Mutating a minibinder against a muconolactone isomerase domain protein

The target was a muconolactone isomerase domain-containing protein from Bacteroidota, or possibly one domain of it.

Target sequence: MSEEVFDMKTQFMVEMFLPEELEMSFMRMIPAHRAYINELISSGQIISYSISFDRSKGWIIFLADNAADVLDIVQQFPIHQFITIEIHELFIHDGEAYRFPKLNFN

Starting minibinder, 82 residues: SETLYEEVEKIIEKNDDATTADAHFALFIIGFLEDEYGKEKAIELLRELLEMIEEEGDEELEEIANDSPFYSILKKILEALQ

A model of the two together, with the target as the first chain:
């Protein structure tokens, strides 16, 4: 008997806690980190990437099979050694993802 | 006189390559440096940062970093501030 198996990906929220003091050792990793994030967005693995107004926290929504895959990706971030994280599987995520994005340099 | 943050904001407005996130990270770094060290020292530290990225990187990291919109923005900022 063969049954259709849904290979469905789920959404995960990662909360990042950014360092309060920015040393050169952290800042020099940011270009590579941004490039890696942009690759993950382009591949559809990251759905959204946000930094709080006070820049102390980040929130990343991943599309992934499970939390272990999300953790593996985060461990490859160039800035990984400078952050701590919490991973939360999402039941509902609604937002601007289905609307054309607006770029704003305000 | 105009803050470094305000000058950089104007430069970023003219950069068609930047994502909003890359622009905000550039502003974040520059605002932090200016707040901590003042305008003149912040510019010096920003130059040092770019030199570290260009000279000390693993070949793979250097190639990735040099192609990033964030790195491109930082270079354009330094060129405009000279």
């Amino acid at each position: 008997m063969s049954e259709e198996v849904f290979d469905m990906k789920t959404q995960f929220m990662v909360e990042m806690f950014l360092p309060e003091e920015l040393e050169m050792s952290f800042m020099r990793m940011i270009p590579a980190h941004r490039a890696y994030i942009n690759e993950l967005i382009s591949s559809g693995q990251i759905i959204s990437y946000s930094i709080s107004f006070d820049r102390s926290k980040g929130w990343i929504i991943f599309l992934a099979d499970n939390a272990a895959d999300v953790l593996d990706i985060v461990q490859q971030f160039p800035i990984h050694q400078f952050i701590t994280i919490e991973i939360h599987e999402l039941f509902i995520h609604d937002g601007e993802a289905y609307r054309f994005p607006k770029l704003n340099f305000n | 006189s105009e803050t470094l943050y305000e000058e950089v904001e104007k430069i970023i407005e003219k950069n068609d390559d930047a994502t909003t996130a890359d622009a905000h990270f550039a502003l974040f770094i520059i605002g932090f440096l200016e707040d901590e060290y003042g305008k003149e020292k912040a510019i010096e530290l920003l130059r040092e940062l770019l030199e570290m990225i260009e000279e000390e990187g693993d070949e793979e990291l250097e190639e990735i970093a040099n192609d990033s919109p964030f790195y491109s923005i930082l270079k354009k900022i330094l060129e405009a501030l000279q």

The site centred on a helical stretch of the target from M24 to N38, where methionines and other nonpolar residues lay alongside R28 and R34. Around it were strand residues Y49 and I51 and loop residues E21, L22, R55 and P78. All structures and binding effects described here were computed, not measured. In each round a script mutated the best design so far, the parent, and the result was compared with that parent.

Round 1. N66M replaced an asparagine in binder helix 4 that had no steady contact with the target. The mutant was predicted to bind about as well as the parent and was not kept. Methionine made no lasting contact either, so the added hydrophobic surface apparently had nothing to act on.

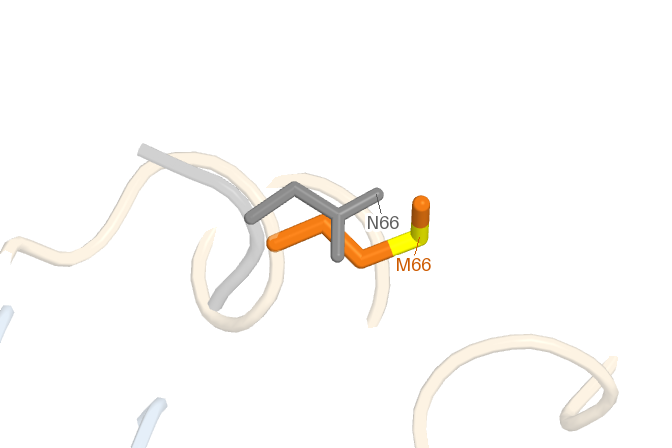
N66M, with the old side chain in gray and the new one in orange; target residues are blue in the close-ups, but none is near enough to appear here. Each close-up shows one of several predicted models, with close polar atoms joined by dashes; the discussion ignores those that don't recur across predictions.

Round 2. In binder helix 5, F70 lay against target I30, P31 and R34. The mutation F70L outperformed the parent in silico by a wide margin and was carried forward. Leucine kept I30 and P31 but no longer reached R34, and binder F32 gained a contact with target M27. The smaller aliphatic side chain may have fitted this patch better than a rigid ring, letting the neighbouring surfaces settle together.

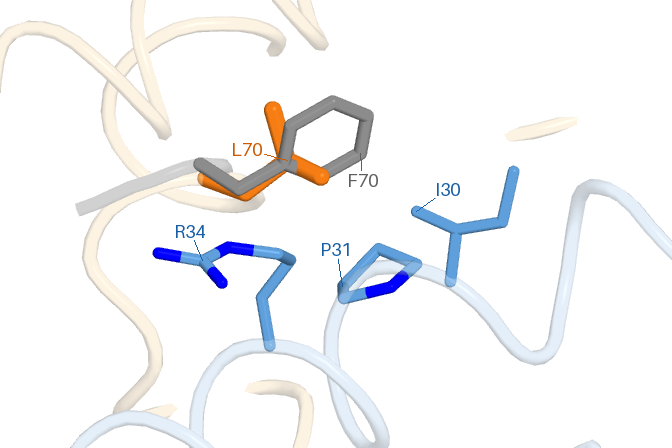
F70L with target I30, P31 and R34.

Round 3. M52A shortened a residue in binder helix 3 that rested on target M24 and R28. Predicted affinity was essentially unchanged, and the parent stayed. Alanine still touched both residues and added a backbone hydrogen bond to R28, while binder F32 lost target M27. The long methionine side chain seemed dispensable.

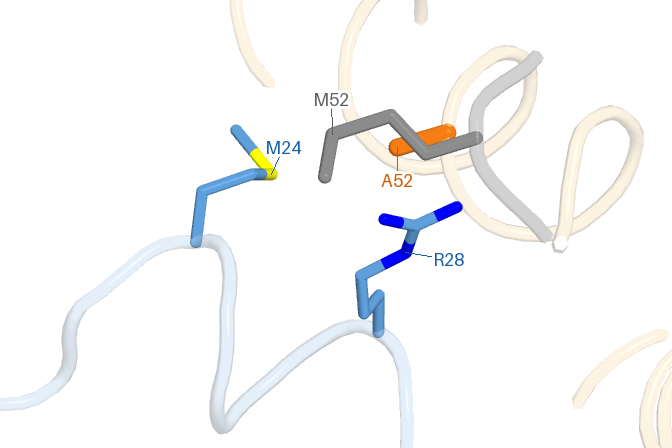
M52A beside target M24 and R28.

Round 4. Binder loop residue E56, which formed a salt bridge with target R28, was mutated to leucine. E56L was expected to enhance affinity, and this design became the parent. Leucine leaned on R28 and M29, although binder F25 lost its contact with target Y49. An exposed salt bridge competes with water and often contributes little, so covering the methionine and the aliphatic stem of the arginine was plausibly worth more.

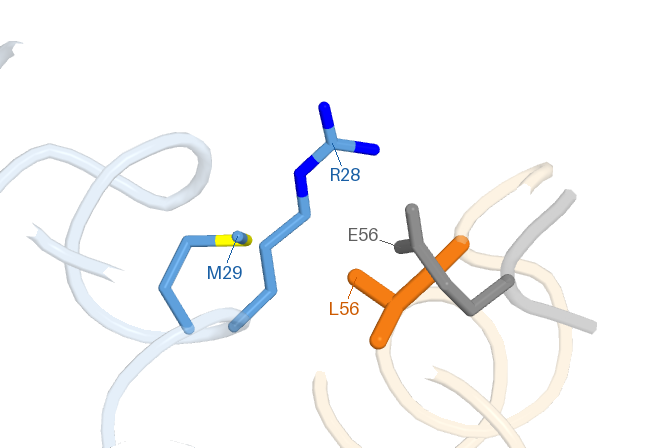
E56L with target R28 and M29.

Round 5. F32Y added a hydroxyl to a ring in binder helix 2 that touched target L22 and M27. The mutant was level with the parent by the score and was set aside. Tyrosine stayed against L22 and hydrogen-bonded to its backbone, but gave up M27. The gain and the loss may have cancelled.

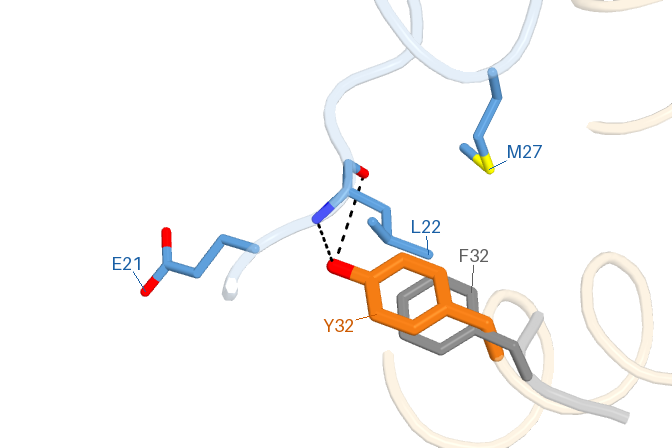
F32Y near target E21, L22 and M27.

Round 6. D22, in binder helix 2, sat against target R34, formed a salt bridge with it and hydrogen-bonded to N38. With D22S, the design was predicted to bind far more weakly, so the parent was retained. Serine held no steady target contact. It was probably too short to reach both partners, and it had no charge to offer the arginine.

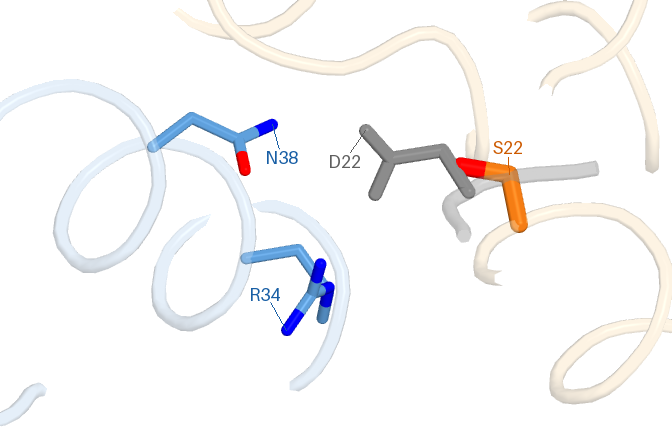
D22S with target R34 and N38.

Round 7. F28M and L61I were made together. In binder helix 2, F28 had touched target L22 and R55; in helix 4, L61 had touched M29, A32 and P78. The pair made no real difference in silico and was dropped. M28 kept only R55, and I61 only M29. Binder F25 regained target Y49, while binder E36 came close to the like-charged target E21. Gains and losses may have balanced, but the effects of the two mutations could not be separated.

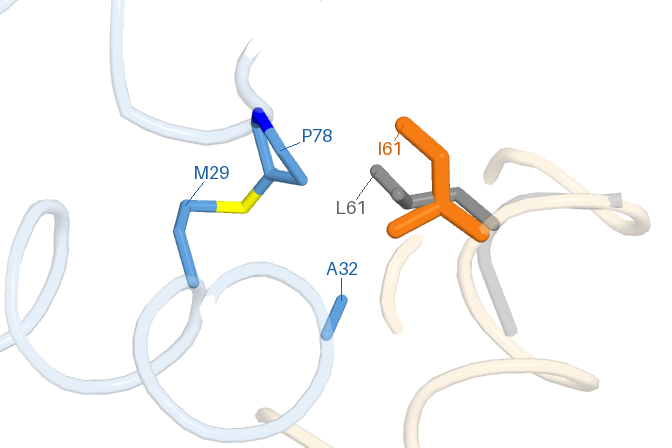
L61I among target M29, A32 and P78.

Round 8. L45I altered a residue in binder helix 3 that only grazed target M24. No change in affinity was expected, and the parent stood. Isoleucine made fuller contact with M24, but exchanging two similar hydrophobic residues at the rim of the interface seemed to matter little.

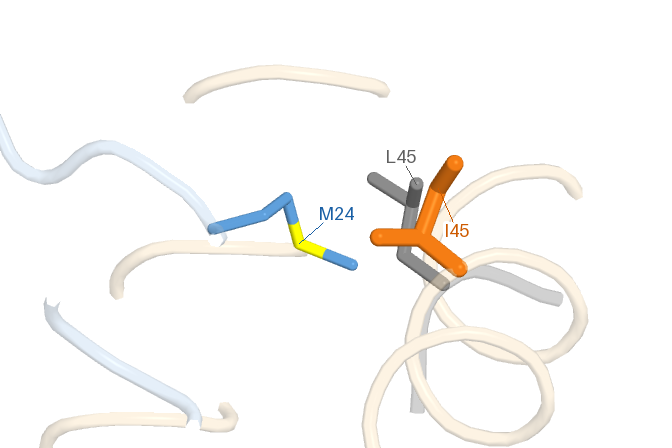
L45I next to target M24.

Round 9. A65 in binder helix 4 faced target A32, and A65W put an indole in place of its methyl group. The mutant underperformed badly in silico and was discarded. Tryptophan found no steady contact, and binder L61 lost target M29 and A32, although binder S68 gained a hydrogen bond to the backbone of target P31. The large ring probably disturbed the close approach of the two helices.

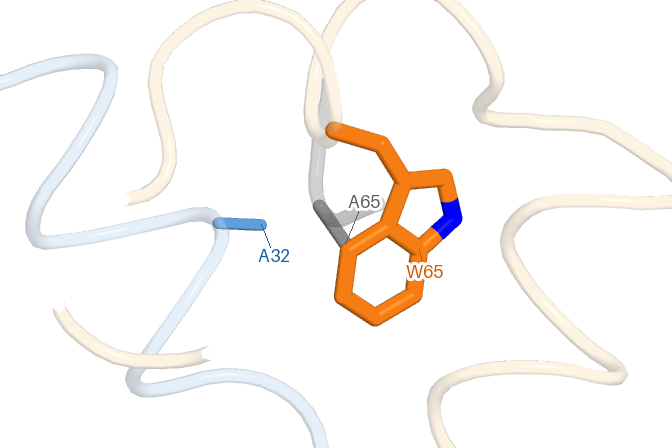
A65W opposite target A32.

Round 10. F32Q was combined with A65W, replacing the binder residues that touched target L22 and M27, and target A32, respectively. This design was predicted to bind much worse than the parent and was not kept. Q32 retained only L22. W65 now reached P31 and A32, but binder L61 lost M29, A32 and P78. Since A65W alone had caused a large predicted loss, it could account for the result, leaving the effect of F32Q unknown.

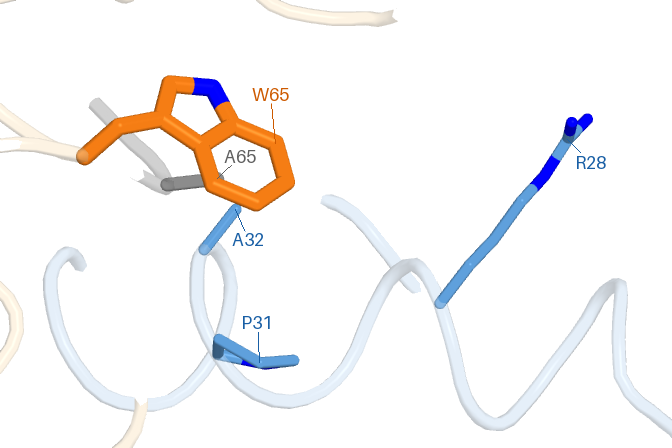
A65W with target R28, P31 and A32.

Round 11. F28M and F32Y were paired in binder helix 2, where F28 touched target L22 and R55 and F32 touched L22 and M27. The double mutant was superior by the score and became the parent. M28 rested on R55, Y32 touched L22 and hydrogen-bonded to its backbone, and binder F25 recovered target Y49. F32Y alone had been neutral, as had F28M with L61I, so neither mutation could take sole credit. A flexible methionine one turn away may have let the tyrosine sit more comfortably.

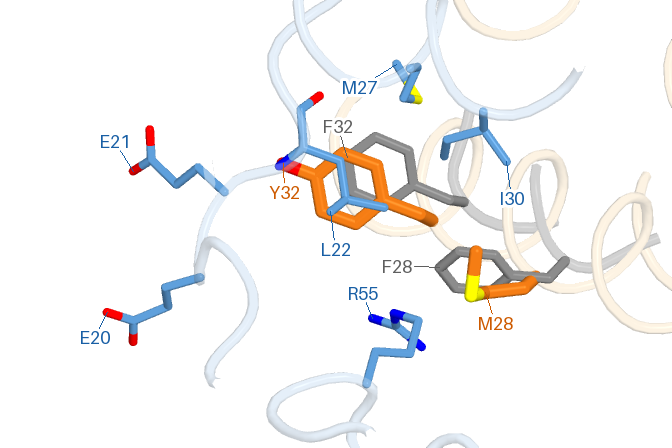
F32Y and F28M with target E20, E21, L22, M27, I30 and R55.

Round 12. L70F restored the starting residue in binder helix 5, where leucine lay on target I30 and P31. The reversion was expected to reduce affinity sharply, and leucine stayed. Phenylalanine touched both residues and R34 again. The result mirrored round 2 in a different background and suggested that fit mattered more here than the extra contact.

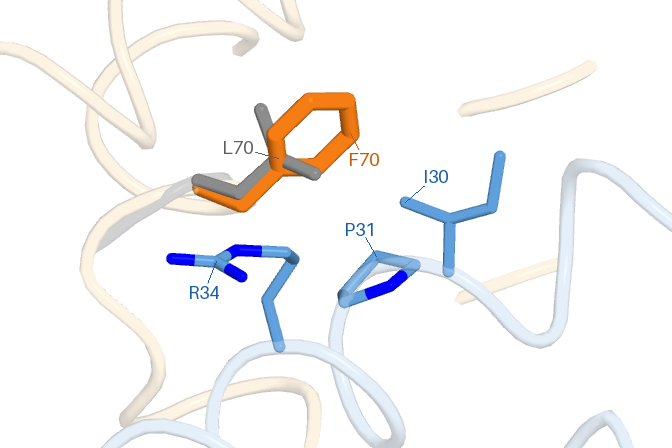
L70F with target I30, P31 and R34.

Round 13. L33W enlarged a residue in binder helix 2 that just brushed target M27, while L56D put an acid in place of the loop leucine lying on target R28. The combination was far inferior by the score and was dropped. W33 contacted M24 and M27, D56 formed a salt bridge with R28, and binder I29 and Y32 both gained M27. Round 4 had favored leucine over an acid at position 56, which made L56D a suspect, but crowding by the tryptophan could also have contributed.

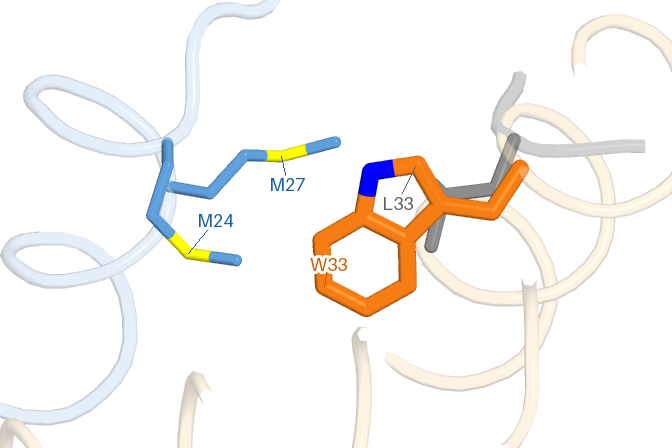
L33W beside target M24 and M27.

Round 14. L49, in binder helix 3, nestled among target M24, M27 and R28. L49F was predicted to bind much more weakly, leaving the parent in place. Phenylalanine touched the same three residues, so the contacts did not explain the loss. The space may have suited the shape of leucine better than a wide, flat ring.

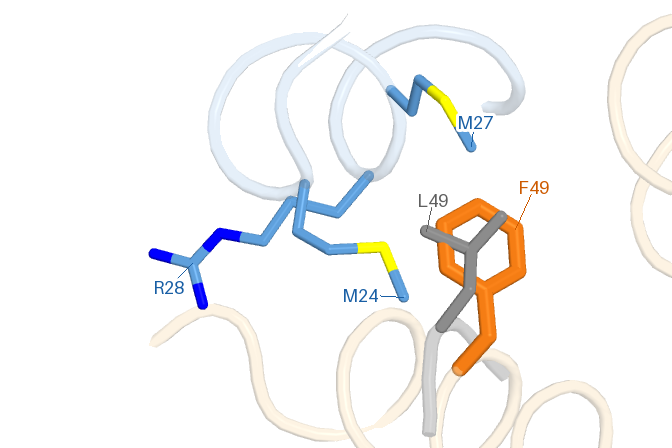
L49F among target M24, M27 and R28.

Round 15. D22E lengthened the binder acid that engaged target R34 and N38, and P69S replaced a helix 5 proline that only skimmed N38. Predicted binding stayed about the same, and the pair was not adopted. E22 lay against R34 and preserved both the salt bridge and the hydrogen bond, while S69 had no steady contact. At least in this pairing, either acid seemed able to serve at position 22.

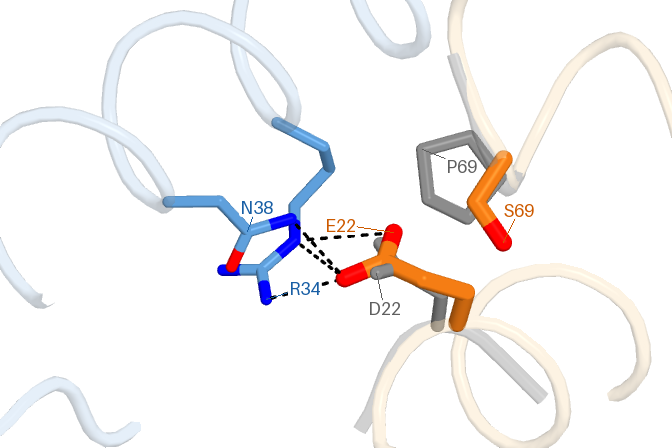
D22E with target R34 and N38.

Round 16. L56Y introduced an aromatic ring at the binder loop position resting on target R28. It underperformed the parent in silico and was set aside. Tyrosine touched R28 and M29 and hydrogen-bonded to the R28 backbone; binder M52 also gained a backbone hydrogen bond to R28, and binder L70 reached target R34. These additions did not explain the decline, though the ring may have been too bulky or its hydroxyl costly to shield from water.

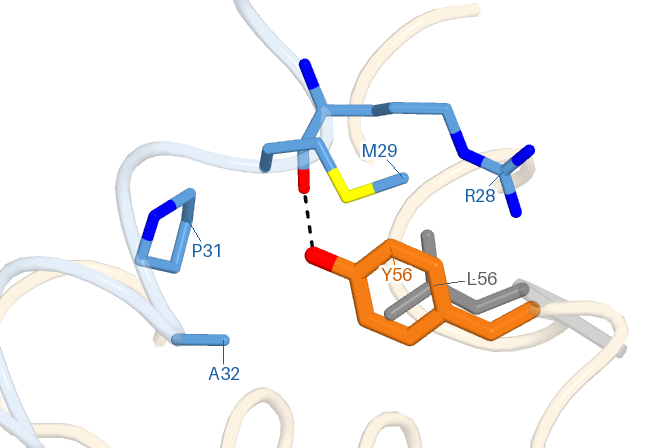
L56Y near target R28, M29, P31 and A32.

Round 17. D22N removed the charge from the binder residue paired with target R34 and N38, and L49M replaced the leucine set among target M24, M27 and R28. Together they were expected to reduce affinity greatly, and the parent was kept. N22 managed a hydrogen bond to R34 but lost the salt bridge and N38, whereas M49 kept all three neighbours. The missing charge was a likely cause, in line with D22S. However, L49F had fared badly with its contacts intact, so L49M could not be cleared.

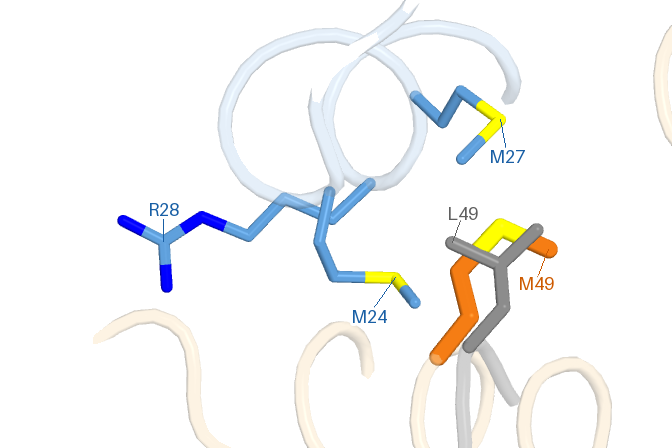
L49M with target M24, M27 and R28.

Round 18. A65Y replaced the binder alanine opposite target A32. The mutant was predicted to bind far worse and was discarded. Tyrosine contacted P31 and A32 and hydrogen-bonded to the backbone of R28, but binder L61 lost target A32 and P78. As with tryptophan, a large ring seemed to come at the expense of the packing one turn away.

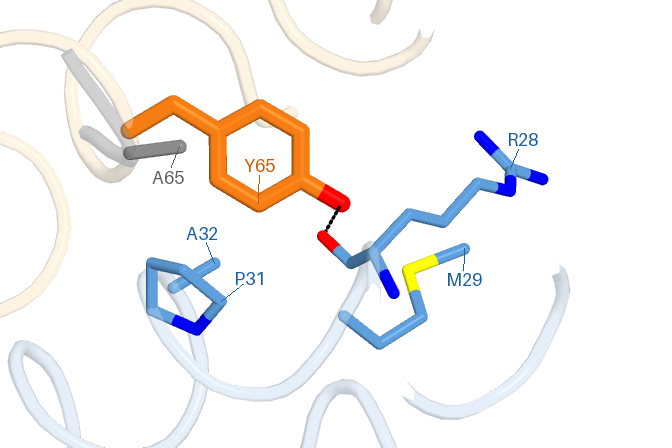
A65Y with target R28, M29, P31 and A32.

Round 19. L56I exchanged the binder leucine on target R28 for its beta-branched isomer. The two designs performed alike in silico, and the parent stayed. Isoleucine touched M29 instead of R28, binder M52 and E55 gained backbone hydrogen bonds to R28, and binder L61 lost target M29 and A32. The position appeared to accept either medium-sized aliphatic residue.

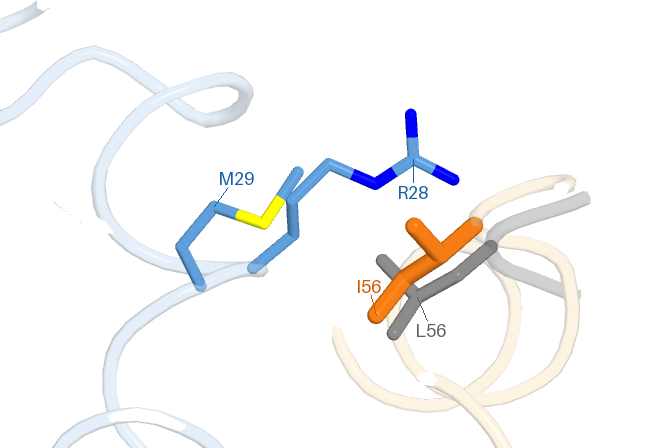
L56I beside target R28 and M29.

The best design overall came from round 11 and carried F28M, F32Y, E56L and F70L. It was predicted to bind far more tightly than the starting design, and its interface was modelled with confidence.

Final sequence: SETLYEEVEKIIEKNDDATTADAHFALMIIGYLEDEYGKEKAIELLRELLEMIEELGDEELEEIANDSPLYSILKKILEALQ

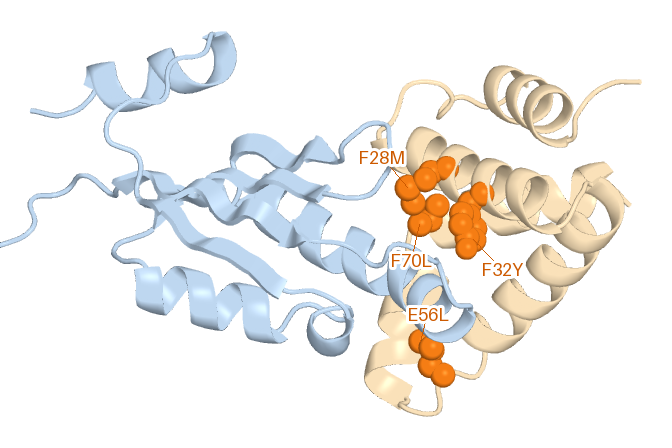
The final complex, with the target in pale blue, the binder in pale orange and the side chains that differ from the start as orange spheres.

For this target, the predictions favored a mostly aliphatic binder surface with one charged anchor. The anchor was an acid at binder position 22, facing target R34 and N38: aspartate, or apparently glutamate. Leucine was preferred at binder 70, over target I30 and P31, and at binder 49, among target M24, M27 and R28. Binder 56 was best served by leucine or isoleucine beside target R28 and M29, even though an acid there could form a salt bridge. Binder 65 favored small alanine, leaving L61 room to cover target M29, A32 and P78.

Binder M28 and Y32 were favored as a pair, against target R55 and L22 respectively. Binder F25 lay on target R34, Y49 and I51, and binder I53, I64 and S68 lined the target helix, but these were never mutated. Positions 45, 52 and 66 tolerated the substitutions tried. The predictions argued against aromatic rings at binder 49, 56, 65 and 70 and against losing the charge at 22. Extra contacts or hydrogen bonds alone were a poor guide to predicted affinity.